Researcher: The target is a DoxX-like protein from Mycobacteriales, possibly just one domain of it. What is the site like?

Modeller: It is helical and largely hydrophobic, with a few arginines. Every structure and binding effect we discuss is computed, not measured.

Researcher: Here is the target: MRTKTIGRRRRDRTDRPQQRPVVIKQRTPDSVRARAFGLGLAGTGAAHFTAPRAFDPLTARAFPRATRRWTYRNGLTELVLGLAITFRRSRPIGSIGFIAYLAFLGTRLARPA

And here is the starting minibinder: DAEKELTEAMVAFLKSLGEKAKTALKKASKSGNDDDIIDVAASIGVNGVFFFFDYLFKKEKLKR

Structure prediction before any mutation:
């Protein structure tokens, strides 16, 4: 006697071809993000000369005296820094300058006049 | 006054960026590693440009 149970072979794990991830260190010719930022900053700087009224109220918060003169100075600074960041050769210098510029502005805005 | 509110929002944003910039300068001064400054500048740059153009666009709309 008895009842026999015939075991079935467990279905073998079918191949799951794991595509080999190819890690390629590609040299992108230039960072699109940094280039876009550089051009945007340069455009913002140029806008100080074409539409200073858009910037004067903001500039006055940091520079209540001679606000228009500071608007133009900040515009020139941002134009130069934006162009420097746009190009890979000068980008580190421009980035450092931009950070120093922001630290300067933040200090002016935090300081009571 | 919508223009005043917009200016205050930009001031608050710039104060926040200034704090990040000071922190990045302090870090780079300690480590001598400029990569922190470049990384902070890149992060701030994208956010700053978008926020600033939004500020200008709204200001143009208010000006008639």
């Amino acid at each position: 006697m008895r009842t026999k149970t015939i075991g079935r072979r467990r279905r073998d794990r079918t191949d799951r071809p794991q595509q080999r991830p190819v890690v390629i260190k590609q040299r992108t010719p230039d960072s699109v993000r940094a280039r876009a930022f550089g051009l945007g900053l340069a455009g913002t700087g140029a806008a100080h000369f074409t539409a200073p009224r858009a910037f004067d109220p903001l500039t006055a918060r940091a520079f209540p005296r001679a606000t228009r003169r500071w608007t133009y100075r900040n515009g020139l600074t941002e134009l130069v820094l934006g162009l420097a960041i746009t190009f890979r050769r000068s980008r580190p210098i421009g980035s450092i300058g931009f950070i120093a510029y922001l630290a300067f502005l933040g200090t002016r805005l935090a300081r009571p006049a | 006054d919508a223009e005043k509110e917009l200016t205050e929002a930009m001031v608050a944003f710039l104060k926040s960026l200034g704090e990040k910039a000071k922190t990045a300068l302090k870090k780079a001064s300690k480590s001598g590693n400029d990569d922190d400054i470049i990384d902070v500048a890149a992060s701030i740059g994208v956010n700053g440009v978008f926020f600033f153009f939004d500020y200008l666009f709204k200001k143009e709309k208010l000006k008639r």

Mutations are always in the binder. What does the first step, I37→V in helix 2, do?

Modeller: The model cannot place the starting binder reliably, so I37 has no known partner. Predicted binding is reduced. The placement stays uncertain, leaving no contacts to explain why, and the start remains the current lead.

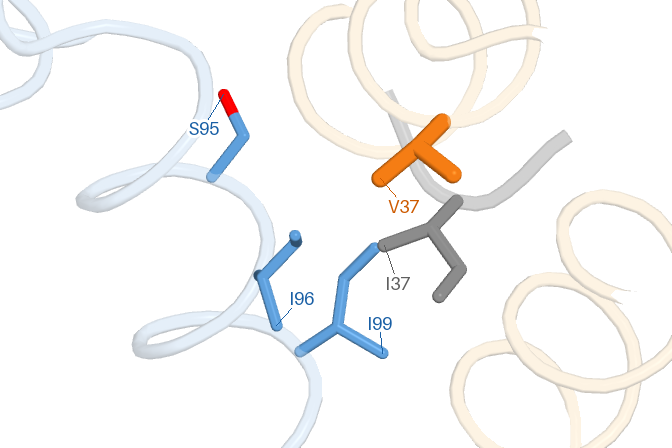
I37→V near target S95, I96 and I99, with the old side chain gray, the new one orange and target residues blue. Dashes in these pictures mark polar contacts in a single prediction; only those that persist from model to model count as bonds in the text.

Researcher: And D34→T, in the same helix?

Modeller: D34 has no known partner either. This design is far more likely to bind, by the model, and becomes the current lead. It now has a defined placement, with T34 against target I96. Removing a charge beside a hydrophobic surface probably helps.

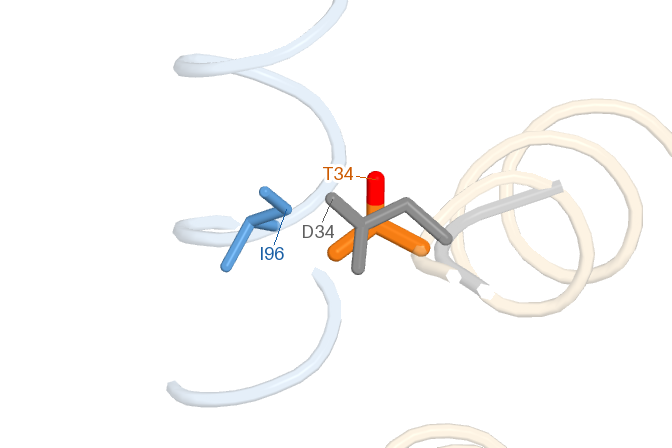
D34→T with target I96.

Researcher: What about K15→E/A41→V/I44→Y?

Modeller: K15, in helix 1, rests on target L109. In helix 2, A41 meets target S95 and I99, and I44 meets F98 and L102. Predicted binding is greatly reduced, so we discard the set. The placement becomes uncertain again. Crowding or the reversed charge could be responsible, but the mutations cannot be judged separately.

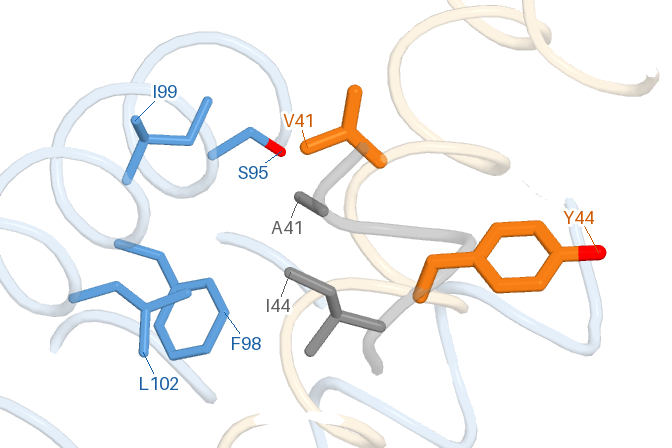
A41→V/I44→Y with target S95, F98, I99 and L102.

Researcher: Next is L56→K, late in helix 2.

Modeller: L56 grazes target F55. The variant is less likely to bind, by the model, and is dropped. Lysine finds no stable partner, while binder V49 loses target G40 and binder F52 loses T44 and F55. A charge seems to unsettle this hydrophobic patch.

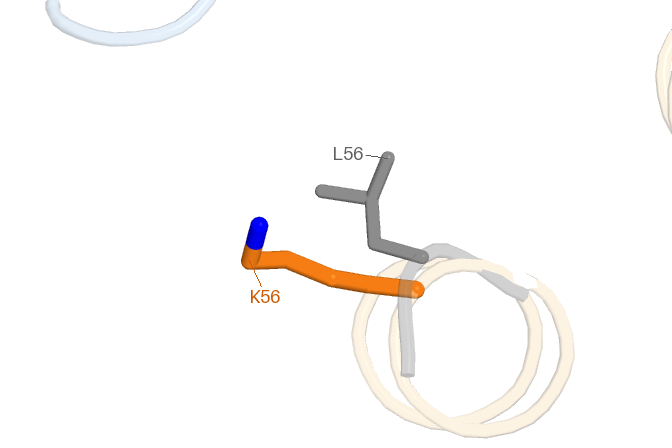
L56→K, with the old binder laid onto the new pose and no target residue close enough to draw.

Researcher: How does E8→D/V49→L fare?

Modeller: E8, in helix 1, forms a salt bridge with target R61; V49, in helix 2, lies against target F37 and G40. Predicted binding improves, and both carry forward. D8 keeps the bridge, L49 also reaches target L41, and binder K59 gains a hydrogen bond to the target's A54 backbone, though binder L17 leaves L102. Leucine's reach may help, but neither mutation is tested alone.

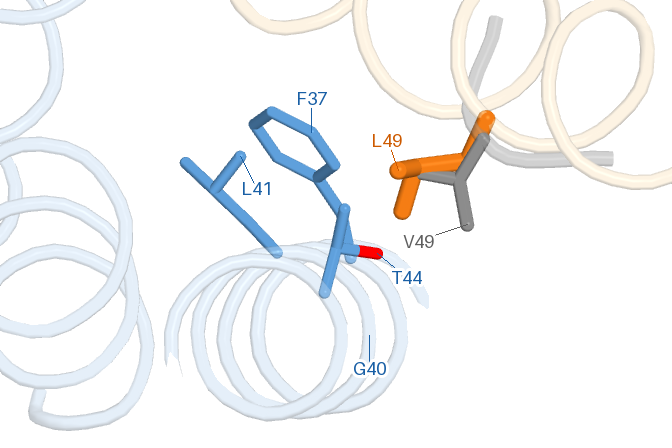
V49→L with target F37, G40, L41 and T44.

Researcher: Then A42→V/L56→F, both in helix 2?

Modeller: A42 has no consistent partner, and L56 only brushes target A54. The pair is more likely to bind, by the model, and joins the current lead. V42 nestles against target R33, A34 and F37, and F56 against A54 and F55. Nearby packing rearranges, with binder T34 moving from target I96 to P92. Together, the larger hydrophobic side chains probably fill spare room.

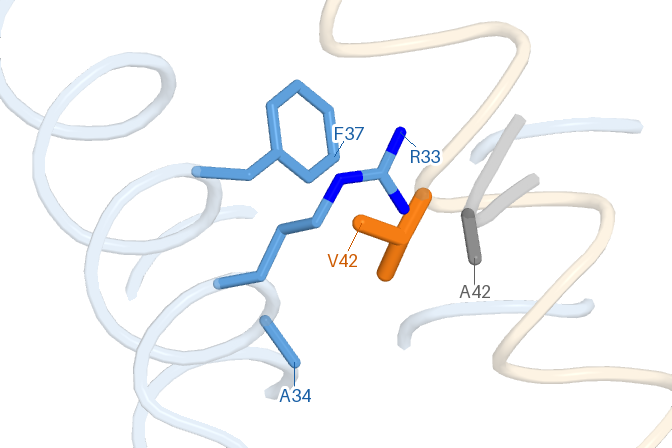
A42→V with target R33, A34 and F37.

Researcher: What happens with T7→I/I37→T?

Modeller: T7, in helix 1, touches target R61, and I37 sits on target I96. Predicted binding is essentially unchanged, so neither is kept. I7 still meets R61, while T37 skims target S95, I96 and I99. Binder S43 gains a hydrogen bond to R33 and binder A24 loses I99, so gains and losses may cancel.

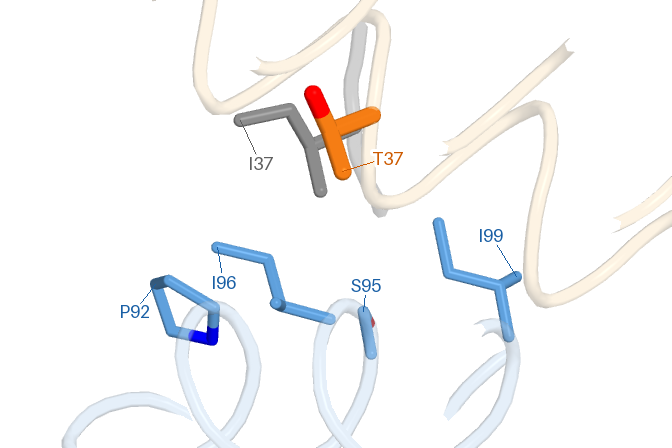
I37→T with target P92, S95, I96 and I99.

Researcher: And S43→K, midway along helix 2?

Modeller: In the current lead, S43 makes no lasting contact. Predicted binding stays about level, and serine stays. Lysine finds no partner either, which may be why it matters little.

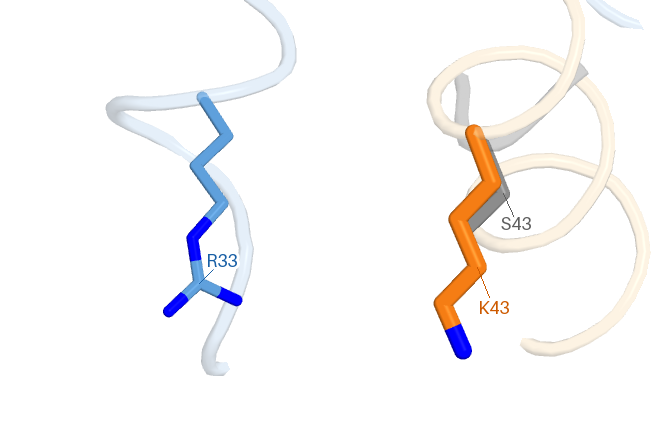
S43→K with target R33.

Researcher: What of K59→Q, near that helix's end?

Modeller: K59 hydrogen-bonds to the backbone of target A54. By the model, the variant is about as likely to bind, and we retain lysine. Glutamine loses the bond, suggesting that it contributes little.

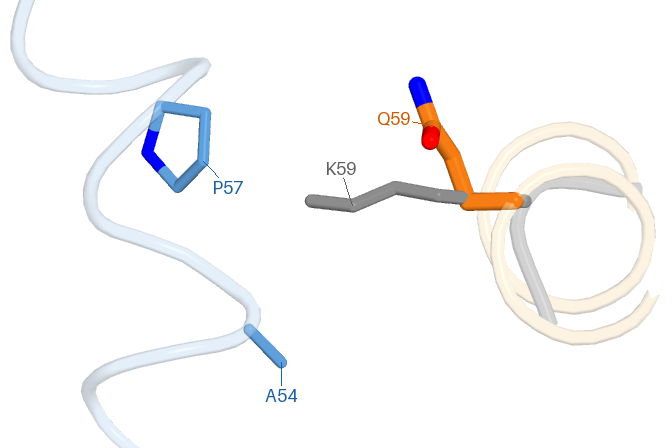
K59→Q with target A54 and P57.

Researcher: Next comes V46→E, also in helix 2.

Modeller: V46 leans on target F37. Predicted binding hardly moves, so the current lead stands. E46 lies against target R33 and forms a salt bridge with it. Losing the F37 contact, and bringing binder D39 near the like-charged target D30, may offset that gain.

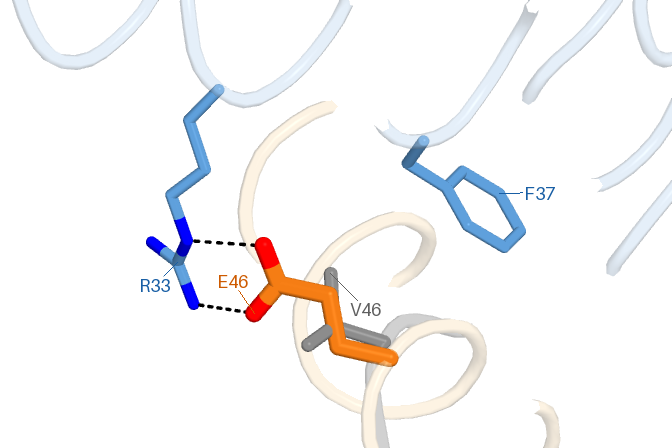
V46→E with target R33 and F37.

Researcher: How about V11→F, in helix 1?

Modeller: V11 sits against target R61 and L109. The design becomes much less likely to bind, by the model, and is set aside. The ring adds target L58, but binder L14 loses that same residue and binder K22 loses a hydrogen bond to target T107. The extra bulk probably displaces its neighbours.

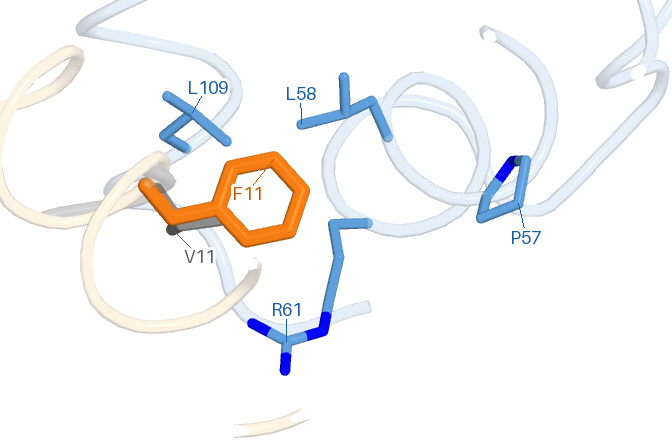
V11→F with target P57, L58, R61 and L109.

Researcher: And D1→S, at the binder's N-terminus?

Modeller: D1 has no regular contact with the target. Predicted binding is improved, and this becomes the current lead. Serine has none either, and binder A24 slips off target I99, so the contacts do not explain the gain.

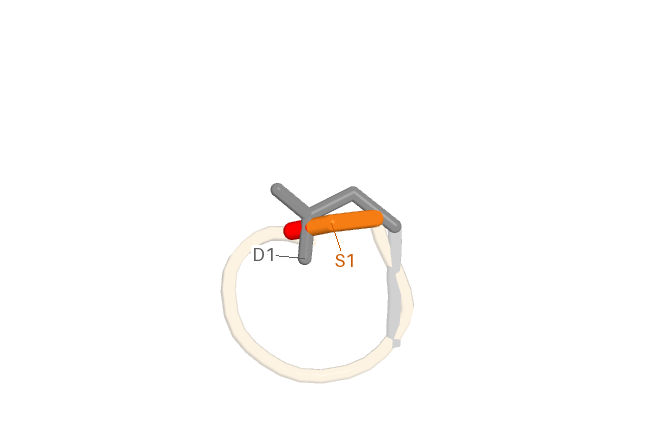
D1→S, with no target residue close enough to draw.

Researcher: What does L14→F/G45→I do?

Modeller: L14, in helix 1, contacts target L58 and L109; G45, in helix 2, lies just within reach of target F37 and F98. Predicted binding is sharply reduced, and both are dropped. F14 trades L109 for L102, and I45 presses on F37. The binder shifts, with its T34 and I38 leaving target P92 and R91. The combined bulk may prevent close seating.

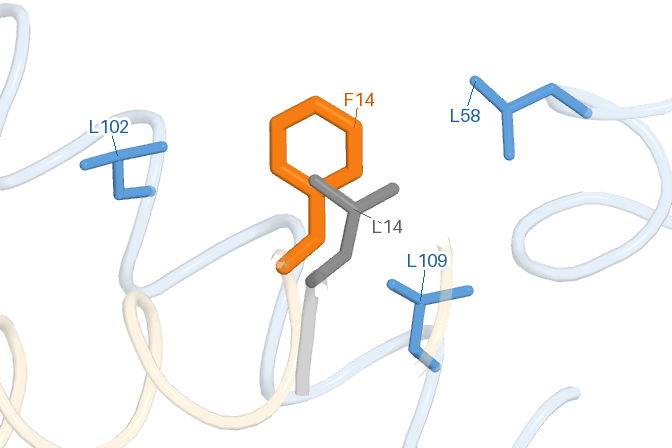
L14→F with target L58, L102 and L109.

Researcher: Then A21→G/S29→L/I37→T?

Modeller: In helix 1, A21 touches target I99, L102 and A103, while S29 has no steady partner. I37 still rests on target I96. This combination is more likely to bind, by the model, and carries forward. G21 and T37 make only light contact, and L29 none that lasts. Binder A24 regains target I99 and binder S43 bonds to R33, although binder K22 loses its bond to T107. Smaller side chains may let the helices settle, but no single mutation can be credited.

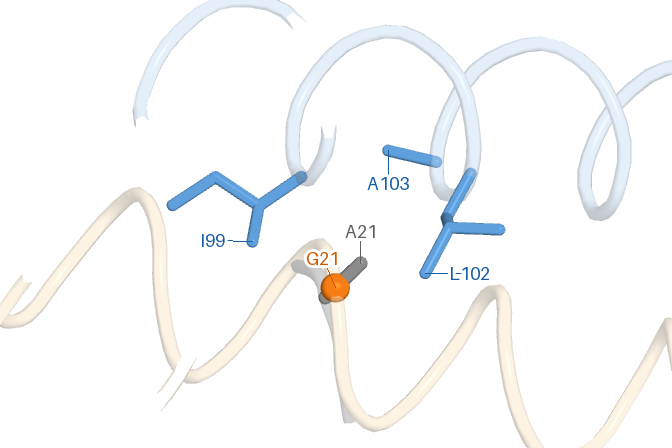
A21→G with target I99, L102 and A103.

Researcher: What about F52→L, in helix 2?

Modeller: F52 spans target T44, F55 and L58. Predicted binding is heavily reduced, so phenylalanine stays. Leucine only grazes T44, and the hydrogen bonds from binder S43 and K59 disappear. The ring probably fills a space that leucine cannot.

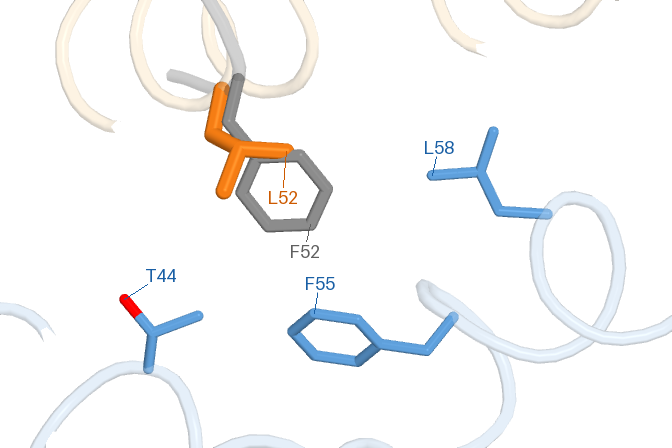
F52→L with target T44, F55 and L58.

Researcher: And D8→W/V11→M?

Modeller: D8 holds the salt bridge to target R61, and V11 meets R61 and L109. By the model, this variant is far less likely to bind, and we discard it. It has no reliable placement. Tryptophan cannot form the bridge, and methionine may crowd position 11 as phenylalanine seems to, but either could be the cause.

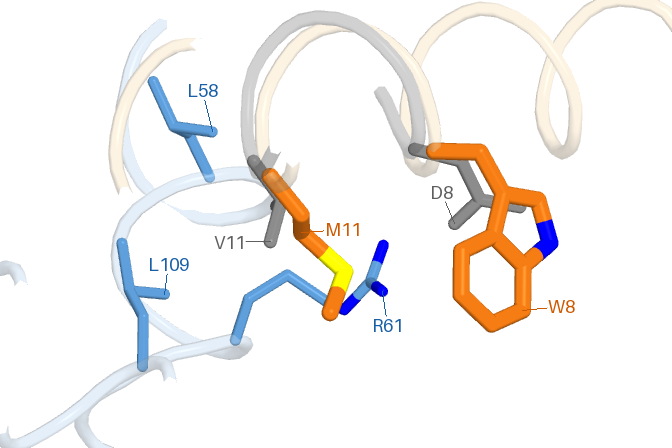
D8→W/V11→M laid onto the earlier design's pose, with target L58, R61 and L109.

Researcher: Which design is best overall?

Modeller: The one from the A21→G/S29→L/I37→T step. It has a confidently modelled interface, and predicted binding is greatly improved over the start.

Its sequence is: SAEKELTDAMVAFLKSLGEKGKTALKKALKSGNTDDTIDVAVSIGVNGLFFFFDYFFKKEKLKR

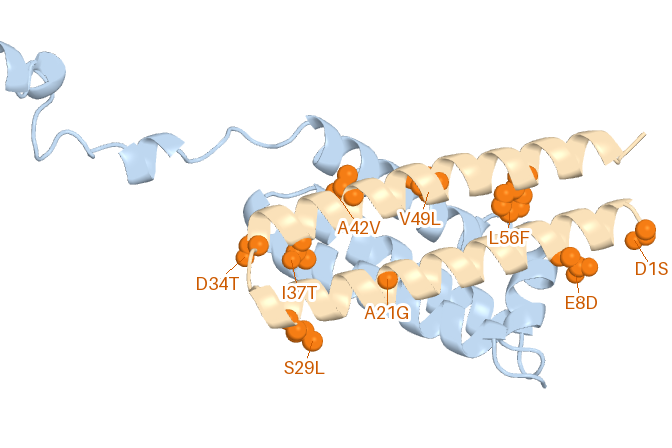
The final complex, with the target pale blue, the binder pale orange and side chains that differ from the start as orange spheres.

Researcher: So what does this target want from a binder?

Modeller: The predictions favor closely fitted hydrophobic side chains on both helices. In helix 1, binder V11 and L14 cover the area around target L58 and L109, while A24 and L25 cover I99. At the edge, an acidic residue at binder position 8 pairs with target R61.

In helix 2, the predictions favor uncharged threonine at 34, near target P92, and aliphatic V42 and L49 around target F37. They favor an aromatic ring at 52, against target T44, F55 and L58, with another at 56 beside it. Positions 43, 46 and 59 tolerate the swaps tried, and gaining a salt bridge or losing a hydrogen bond there makes little predicted difference.

The things to avoid are aspartate at 34, lysine at 56, a smaller side chain at 52 and extra bulk at 11. Enlarging 14 with 45, or 41 with 44, is also disfavored, though that evidence comes only from combined mutations.